Scientist: The target is a DUF4258 domain-containing protein from Microbacteriaceae, possibly just one domain of it. The site spans several strands, neighbouring loops and a little helix.

Target sequence: MRKLAAQNRADYREHDPVRSAAHERALDTIRDGTAQRAIRAGNIPAYLTSVPIAGRPDDIIVWELIHEPEGDRAIILWLGPLDPL

Starting nanobody: QVQLVESGGGLVQAGGSLRLSCAASERISSFFSMGWFRQAPGKEREFVAAIIIRADKTDYADSVKGRFTISRDNNKNTISLQMNSLKPEDTAVYYCAALKLKRDLTITDDDYHWGQGTQVTVSS

Predicted complex (target, then binder):
């Protein structure tokens, strides 16, 4: 997980339990490789996953898949609100 | 609405360098990604380089890897493309592009915003 994504995740864990729980569920689906709204961003080799949050607009997780001999590994590039601040 | 203005194109000899800039009419943090495409006469528009703004993740076409570098400057609201070791095959109109995400996360050609382009000509 990239540093900025880890900072946002830790901030939500401390200050926003509802958002944190939603992100942890979405991260689990990426780890499990289960089907989700993973969309490549044009020519950039990255996926987008929606993070549904009860009563709030969805957040997103931006991640990439790294193919390794032991199997595929996901790297979380960024997570946070879909809309900019 | 969104406006993108390219600059820095010109005529250069093979082996030379140019730096393109793209100025955005709004904060670049409002875009999901920005990048550069190019089109030579009689050819299809092709991808050159892009950056996912919030993730600071870059990607390059194989034909430019190691020669071109995309960067951003949040203070100037710009992205740049440093082009080194230029070849005649790099001759094209270079377009800046920016993508805003929709809530349903679908991406079509209509979701891209485009500049007017800047000519790069590399002589042998």
């Amino acid at each position: 997980m990239r540093k900025l994504a880890a900072q946002n995740r830790a901030d939500y864990r401390e200050h926003d339990p509802v958002r944190s729980a939603a992100h942890e569920r979405a991260l689990d689906t990426i780890r499990d490789g289960t089907a989700q709204r993973a969309i490549r961003a044009g020519n950039i080799p990255a996926y987008l996953t929606s993070v549904p949050i009860a009563g709030r607009p969805d957040d997103i997780i931006v991640w990439e898949l790294i193919h390794e001999p032991e199997g595929d590994r996901a790297i979380i590039l960024w997570l946070g609100p879909l809309d900019p601040l | 609405q969104v406006q993108l203005v390219e600059s820095g194109g010109g005529l250069v000899q093979a082996g030379g360098s140019l730096r393109l800039s793209c100025a955005a009419s709004e904060r670049i943090s409002s875009f999901f990604s920005m990048g550069w495409f190019r089109q030579a006469p009689g050819k299809e528009r092709e991808f050159v380089a892009a950056i996912i703004i919030r993730a600071d993740k870059t990607d390059y076409a194989d034909s430019v890897k190691g020669r071109f570098t995309i960067s951003r400057d949040n203070n100037k609201n710009t992205i740049s493309l440093q082009m080194n070791s230029l070849k005649p095959e790099d001759t094209a109109v270079y377009y800046c592009a920016a993508l805003k995400l929709k809530r349903d996360l679908t991406i079509t050609d209509d979701d891209y915003h485009w500049g007017q382009g800047t000519q790069v000509t590399v002589s042998s």

Colleague: Numbering runs sequentially along each chain, and all mutations are in the nanobody. The structures and outcomes here are a model's predictions, plausible but never measured. Each candidate is compared with the parent, the best design so far.

Scientist: What do R54L, A55P and D59T do together in CDR2?

Colleague: Predicted affinity is about unchanged, so the parent stays. Leu54 gives up arginine's hydrogen bonds to the backbone of target Pro81 and Leu82, but reaches Leu4 and Leu85. Pro55 adds target Arg2, and Thr59 still meets Pro45. Gains and losses may cancel.

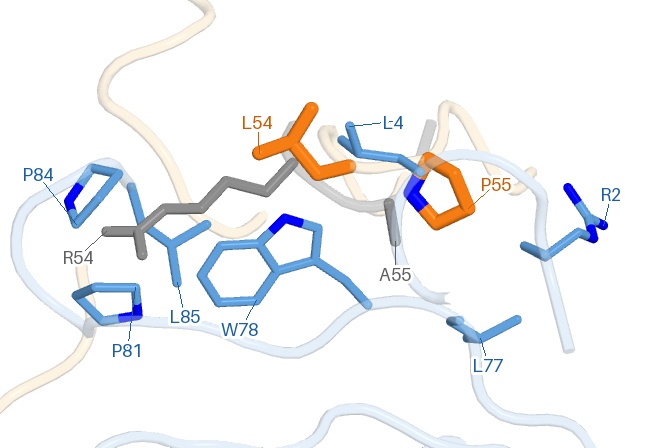
R54L and A55P near target Arg2, Leu4, Leu77 and Trp78, with old side chains gray, new ones orange and target residues blue. Here and below, any dashes link polar atoms that lie close in one sampled model; some don't hold up in repeat predictions, and the text doesn't count them.

Scientist: And F32N, in CDR1?

Colleague: It underperforms badly in silico and is dropped. Phe32 lies against target Ala41, Leu48 and Val62, whereas with asparagine the model finds no reliable binding arrangement. A small polar group probably cannot cover this hydrophobic patch.

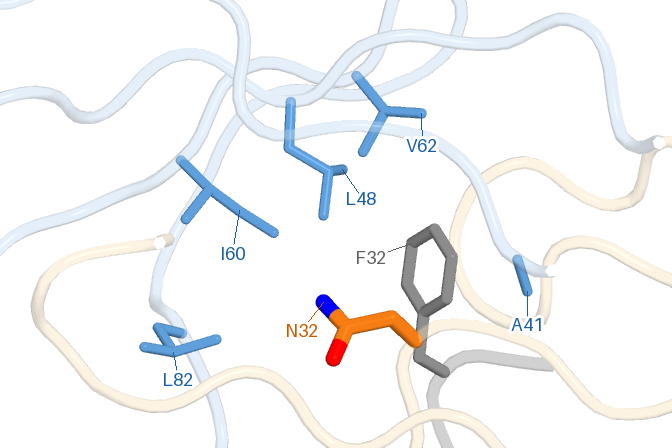
F32N beside target Ala41, Leu48 and Val62.

Scientist: What about S33A, next door?

Colleague: It scores level with the parent, and serine stays. Ser33 has no consistent partner here and alanine only grazes target Ile44, so little is exchanged.

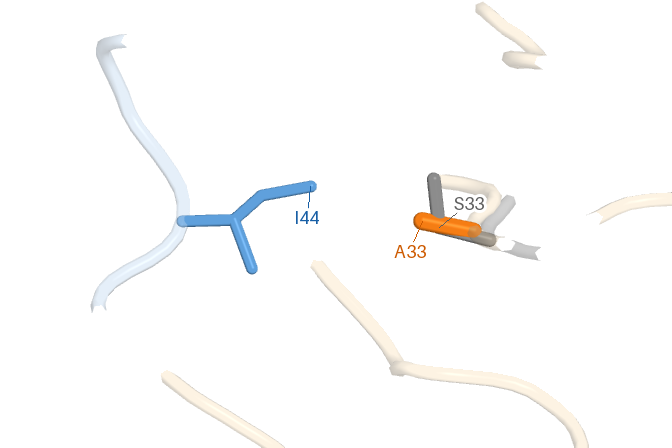
S33A beside target Ile44.

Scientist: How does K57Y fare in CDR2?

Colleague: Predicted binding is stronger, making this the new parent. Lys57 forms a salt bridge with target Glu64 and touches Leu77. Tyrosine keeps Leu77, hydrogen-bonds to Glu64 and adds Arg2. An uncharged side chain apparently suits this spot, despite the lost ion pair.

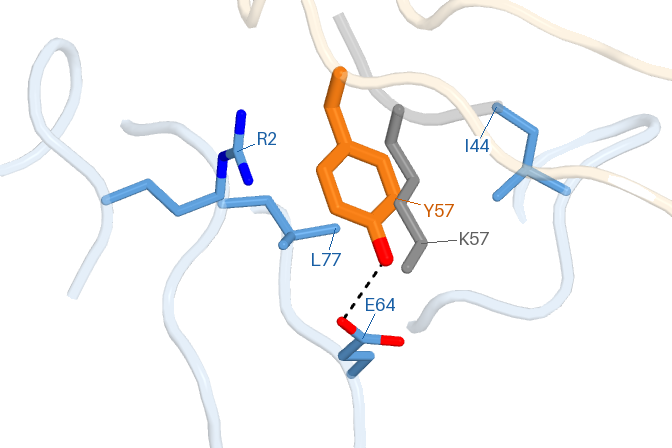
K57Y among target Arg2, Glu64 and Leu77.

Scientist: And D59Y, in the same loop?

Colleague: It outperforms the parent in silico and is carried forward. Asp59 only brushes target Pro45, while tyrosine rests on Ile44 and Pro45 and hydrogen-bonds to Glu64. The ring likely supplies nonpolar cover while removing a negative charge near that glutamate. Nanobody Ile107 and Tyr112 also gain contacts, with target Gly42 and Asn43 respectively.

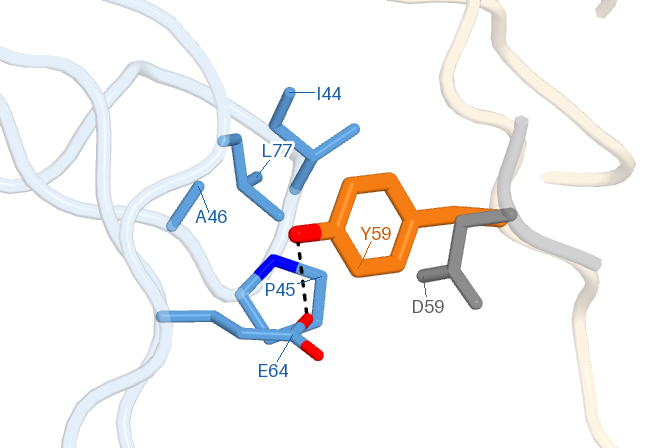
D59Y beside target Ile44, Pro45 and Glu64.

Scientist: What happens with S30A in CDR1, plus D104E and L105R in CDR3?

Colleague: The modelled interaction gets much weaker, and none is kept. Positions 30 and 104 have little contact either way. Leu105, however, nestles among target Leu48, Ser50, Ile60 and Leu82, and arginine leaves these for Ile39. A charge at that mostly nonpolar spot is my suspect, though the mutations aren't separated.

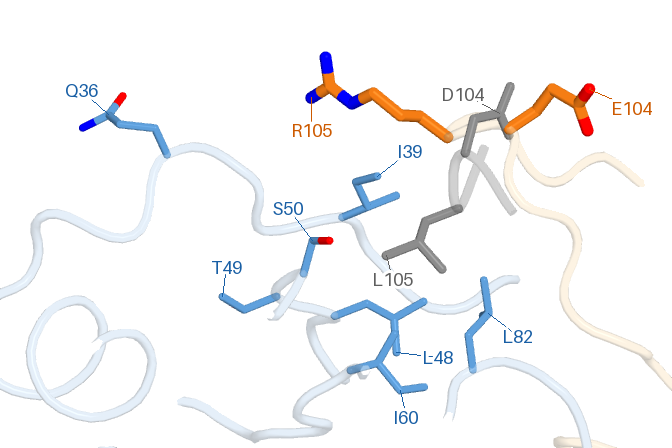
L105R and D104E near target Ile39, Leu48, Ile60 and Leu82.

Scientist: How about L101V, R103Q and L105F, all in CDR3?

Colleague: That candidate scores far below the parent and is set aside. Val101 retains target Leu48 and Leu82, but Gln103 loses arginine's salt bridge to Asp83. Phe105 keeps Ser50 and Ile60, yet trades Leu48 and Leu82 for Asp58. The ring may fit poorly, but any of these mutations could contribute.

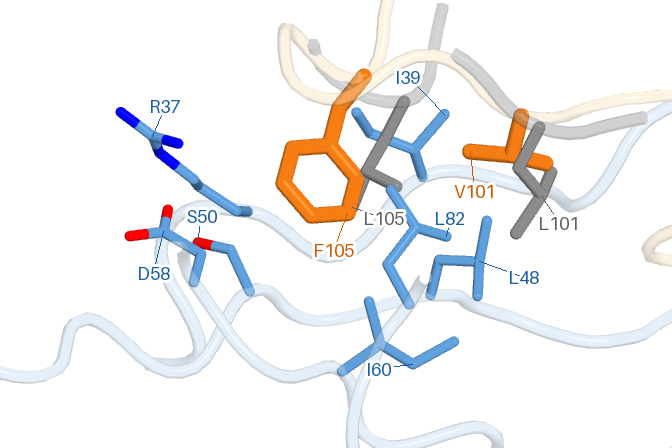
L105F and L101V near target Leu48, Asp58, Ile60 and Leu82.

Scientist: What comes of A50D and R54Y in CDR2, with R103K in CDR3?

Colleague: Predicted affinity is higher, and all three enter the parent. Ala50 hardly reaches target Ile44, whereas aspartate sits against it and forms a salt bridge with Arg40. Nanobody Phe32 and Ile52 now meet that arginine too. Tyr54 keeps target Trp78 and the hydrogen bond to Leu82's backbone, loses the one to Pro81, and spreads over Ile60, Leu82 and Pro84. Its own backbone also bonds to Trp78. Lys103 forfeits the salt bridge to target Asp83. The new ion pair and broader packing plausibly outweigh the losses, but the credit belongs to the set.

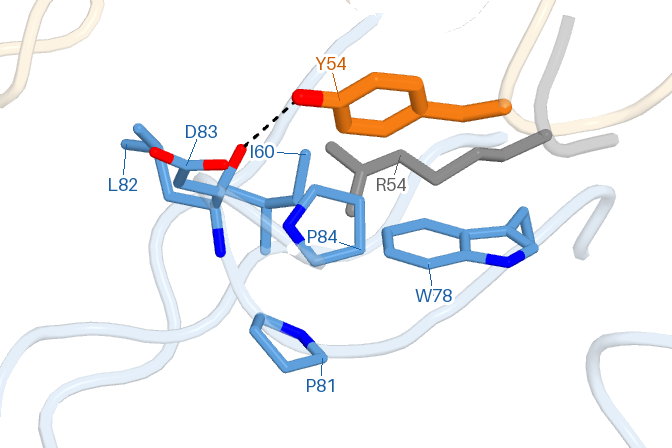
R54Y among target Ile60, Trp78, Leu82 and Pro84.

Scientist: And L105V alone?

Colleague: Predicted binding is far weaker, so leucine stays. Valine keeps only target Ser50, losing Ile60 and Leu82, and nanobody Ile107 slips off Arg40. Together with the arginine and phenylalanine candidates, this suggests that leucine's length and shape matter as well as its hydrophobicity.

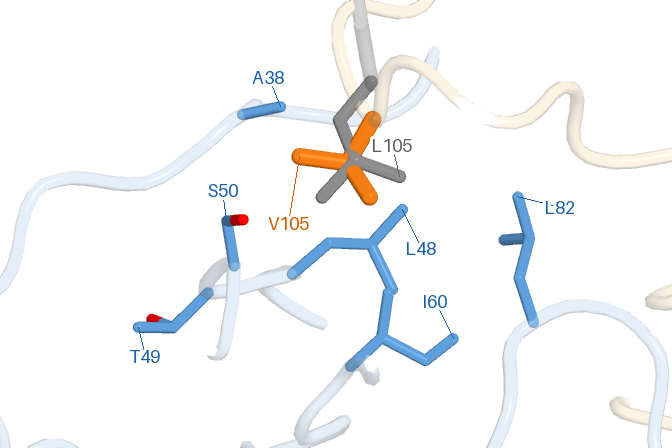
L105V beside target Ser50, Ile60 and Leu82.

Scientist: What about F32Q, I52R and L101A, one in each CDR?

Colleague: They underperform heavily in silico and are discarded. In the parent, Phe32 and Ile52 share target Arg40 and Val62, while Leu101 covers Leu48 and Leu82. The candidate has no dependable placement, perhaps because so much nonpolar packing goes at once and a positive charge arrives near Arg40.

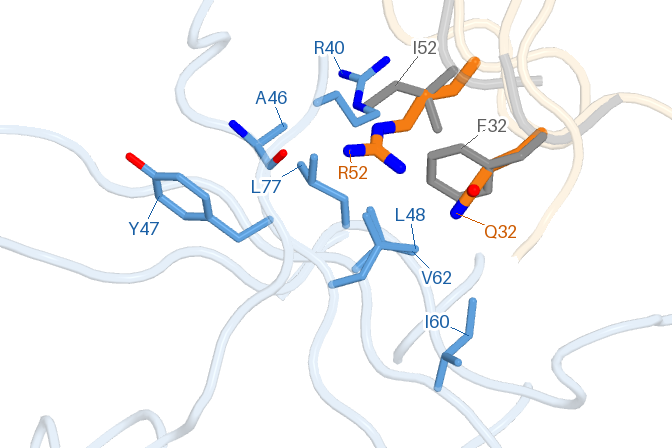
F32Q and I52R, laid onto the parent's pose, near target Arg40, Leu48 and Val62.

Scientist: How do F32Y, Y59W and K103R fare?

Colleague: Predicted affinity is much lower, so the parent stands. Tyr32 keeps target Leu48 and Val62 but loses Arg40, as does nanobody Ile52. Trp59 holds only Pro45, giving up Ile44, Ala46 and the hydrogen bond to Glu64. Arg103 leans more firmly on target Leu82. The aromatic swaps look costly, though I can't divide the blame.

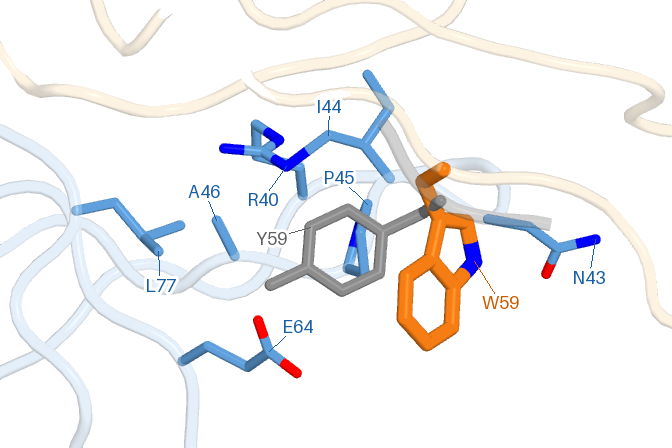
Y59W near target Ile44, Pro45, Ala46 and Glu64.

Scientist: What does F32L do?

Colleague: It scores well below the parent and is rejected. Leucine retains target Leu48 but reaches neither Arg40 nor Val62. Hydrophobicity alone seems insufficient, and phenylalanine's broad, flat ring may be needed to span the patch.

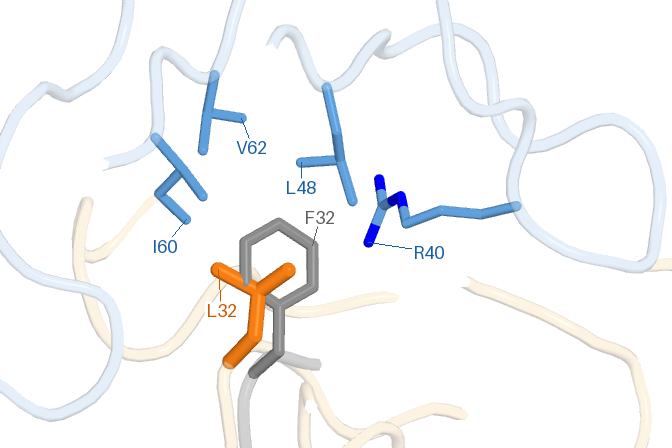
F32L among target Arg40, Leu48 and Val62.

Scientist: And Y54F?

Colleague: The modelled interaction gets weaker, so tyrosine stays. Phenylalanine preserves the packing and the backbone bond to target Trp78, but loses the hydrogen bond to Leu82's backbone. Since only a hydroxyl is removed, that bond probably helps.

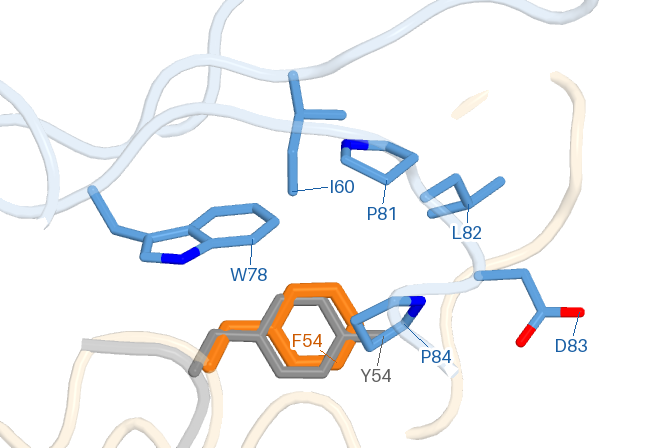
Y54F beside target Ile60, Trp78, Leu82 and Pro84.

Scientist: What about F32Y and Y54H, with L99Y in CDR3?

Colleague: Predicted binding is much weaker, and the parent is retained. Phe32 and Leu99 both touch target Arg40, and Tyr54 lies by Trp78 and Leu82. The model cannot place the candidate confidently, leaving no new contacts to explain the result. Both candidates carrying Tyr32 fare poorly, but neither isolates it.

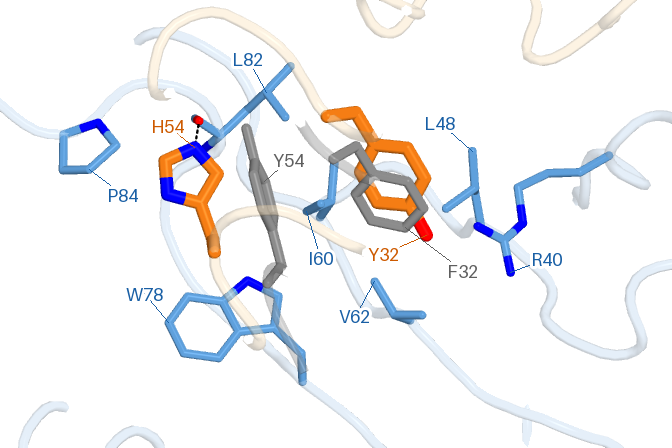
Y54H and F32Y near target Arg40, Leu48, Trp78 and Leu82.

Scientist: How does Y54M compare?

Colleague: It underperforms in silico and isn't adopted. Methionine touches target Trp78 and Pro84 but loses Ile60, Leu82 and tyrosine's hydrogen bonds. A flexible chain seems to replace neither the ring's coverage nor its hydroxyl.

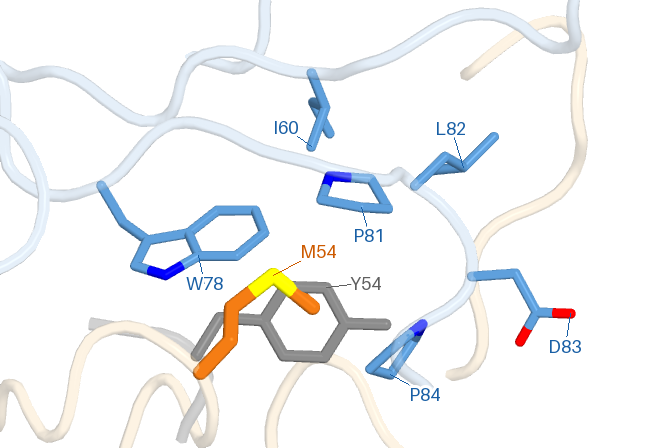
Y54M near target Ile60, Trp78, Leu82 and Pro84.

Scientist: And Y59R?

Colleague: Predicted affinity is lower, so Tyr59 remains. Arginine might seem a natural partner for target Glu64, but it makes no such pair and merely skims Ile44, Pro45 and Ala46. Nanobody Asp50 and Phe32 also lose target Arg40, suggesting that tyrosine helps seat the surrounding interface.

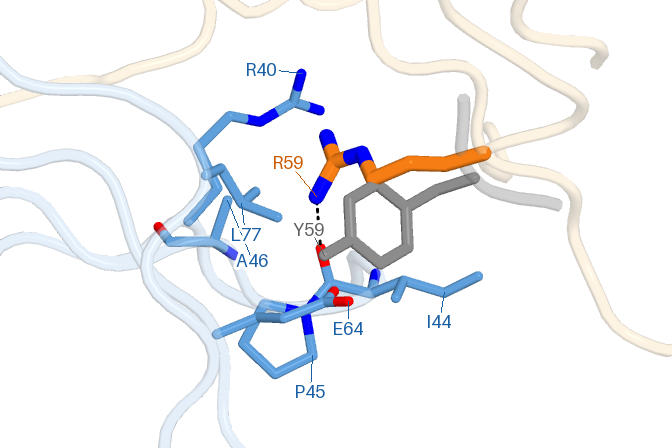
Y59R near target Arg40, Ile44, Pro45 and Glu64.

Scientist: What does Y57V do?

Colleague: Predicted binding is about the same, and the parent keeps tyrosine. Valine scarcely touches target Arg2 and Leu77 and loses Glu64, while nanobody Tyr54 loses its backbone bond to Trp78. The contacts don't explain this tolerance. Perhaps K57Y helps more by removing lysine than by adding a ring.

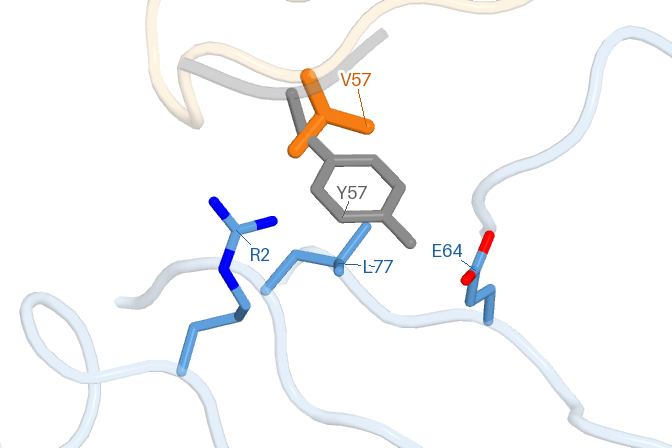
Y57V beside target Arg2, Glu64 and Leu77.

Scientist: Which design comes out best overall?

Colleague: The one carrying A50D, R54Y, K57Y, D59Y and R103K. It scores far above the starting nanobody, with a confidently modelled interface.

Final sequence: QVQLVESGGGLVQAGGSLRLSCAASERISSFFSMGWFRQAPGKEREFVADIIIYADYTYYADSVKGRFTISRDNNKNTISLQMNSLKPEDTAVYYCAALKLKKDLTITDDDYHWGQGTQVTVSS

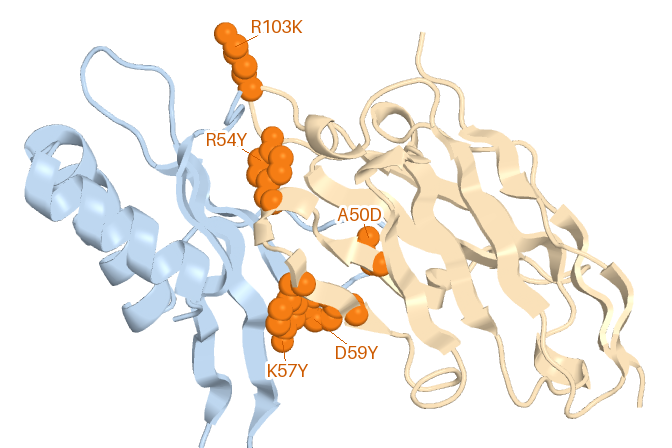
The whole final complex, with the target pale blue, the nanobody pale orange and side chains that differ from the start as orange spheres.

Scientist: So what does this target want from a binder?

Colleague: The predictions favor closely fitted nonpolar side chains over target Leu48, Ile60, Val62 and Leu82, especially Phe32 and Leu105, with Ile52 and Leu101 alongside. They favor tyrosine at 54 and 59, where a ring covers nonpolar surface and a hydroxyl can reach the backbone of target Leu82 or the side chain of Glu64. Asp50 complements target Arg40, though its separate contribution is unknown. Position 57 accepts tyrosine or valine, and alanine is tolerated at 33 in the starting design. The predictions argue against smaller or polar replacements at 32, shortening Leu105, removing Tyr54's hydroxyl, and putting lysine at 57 or arginine at 59 just because target Glu64 is nearby.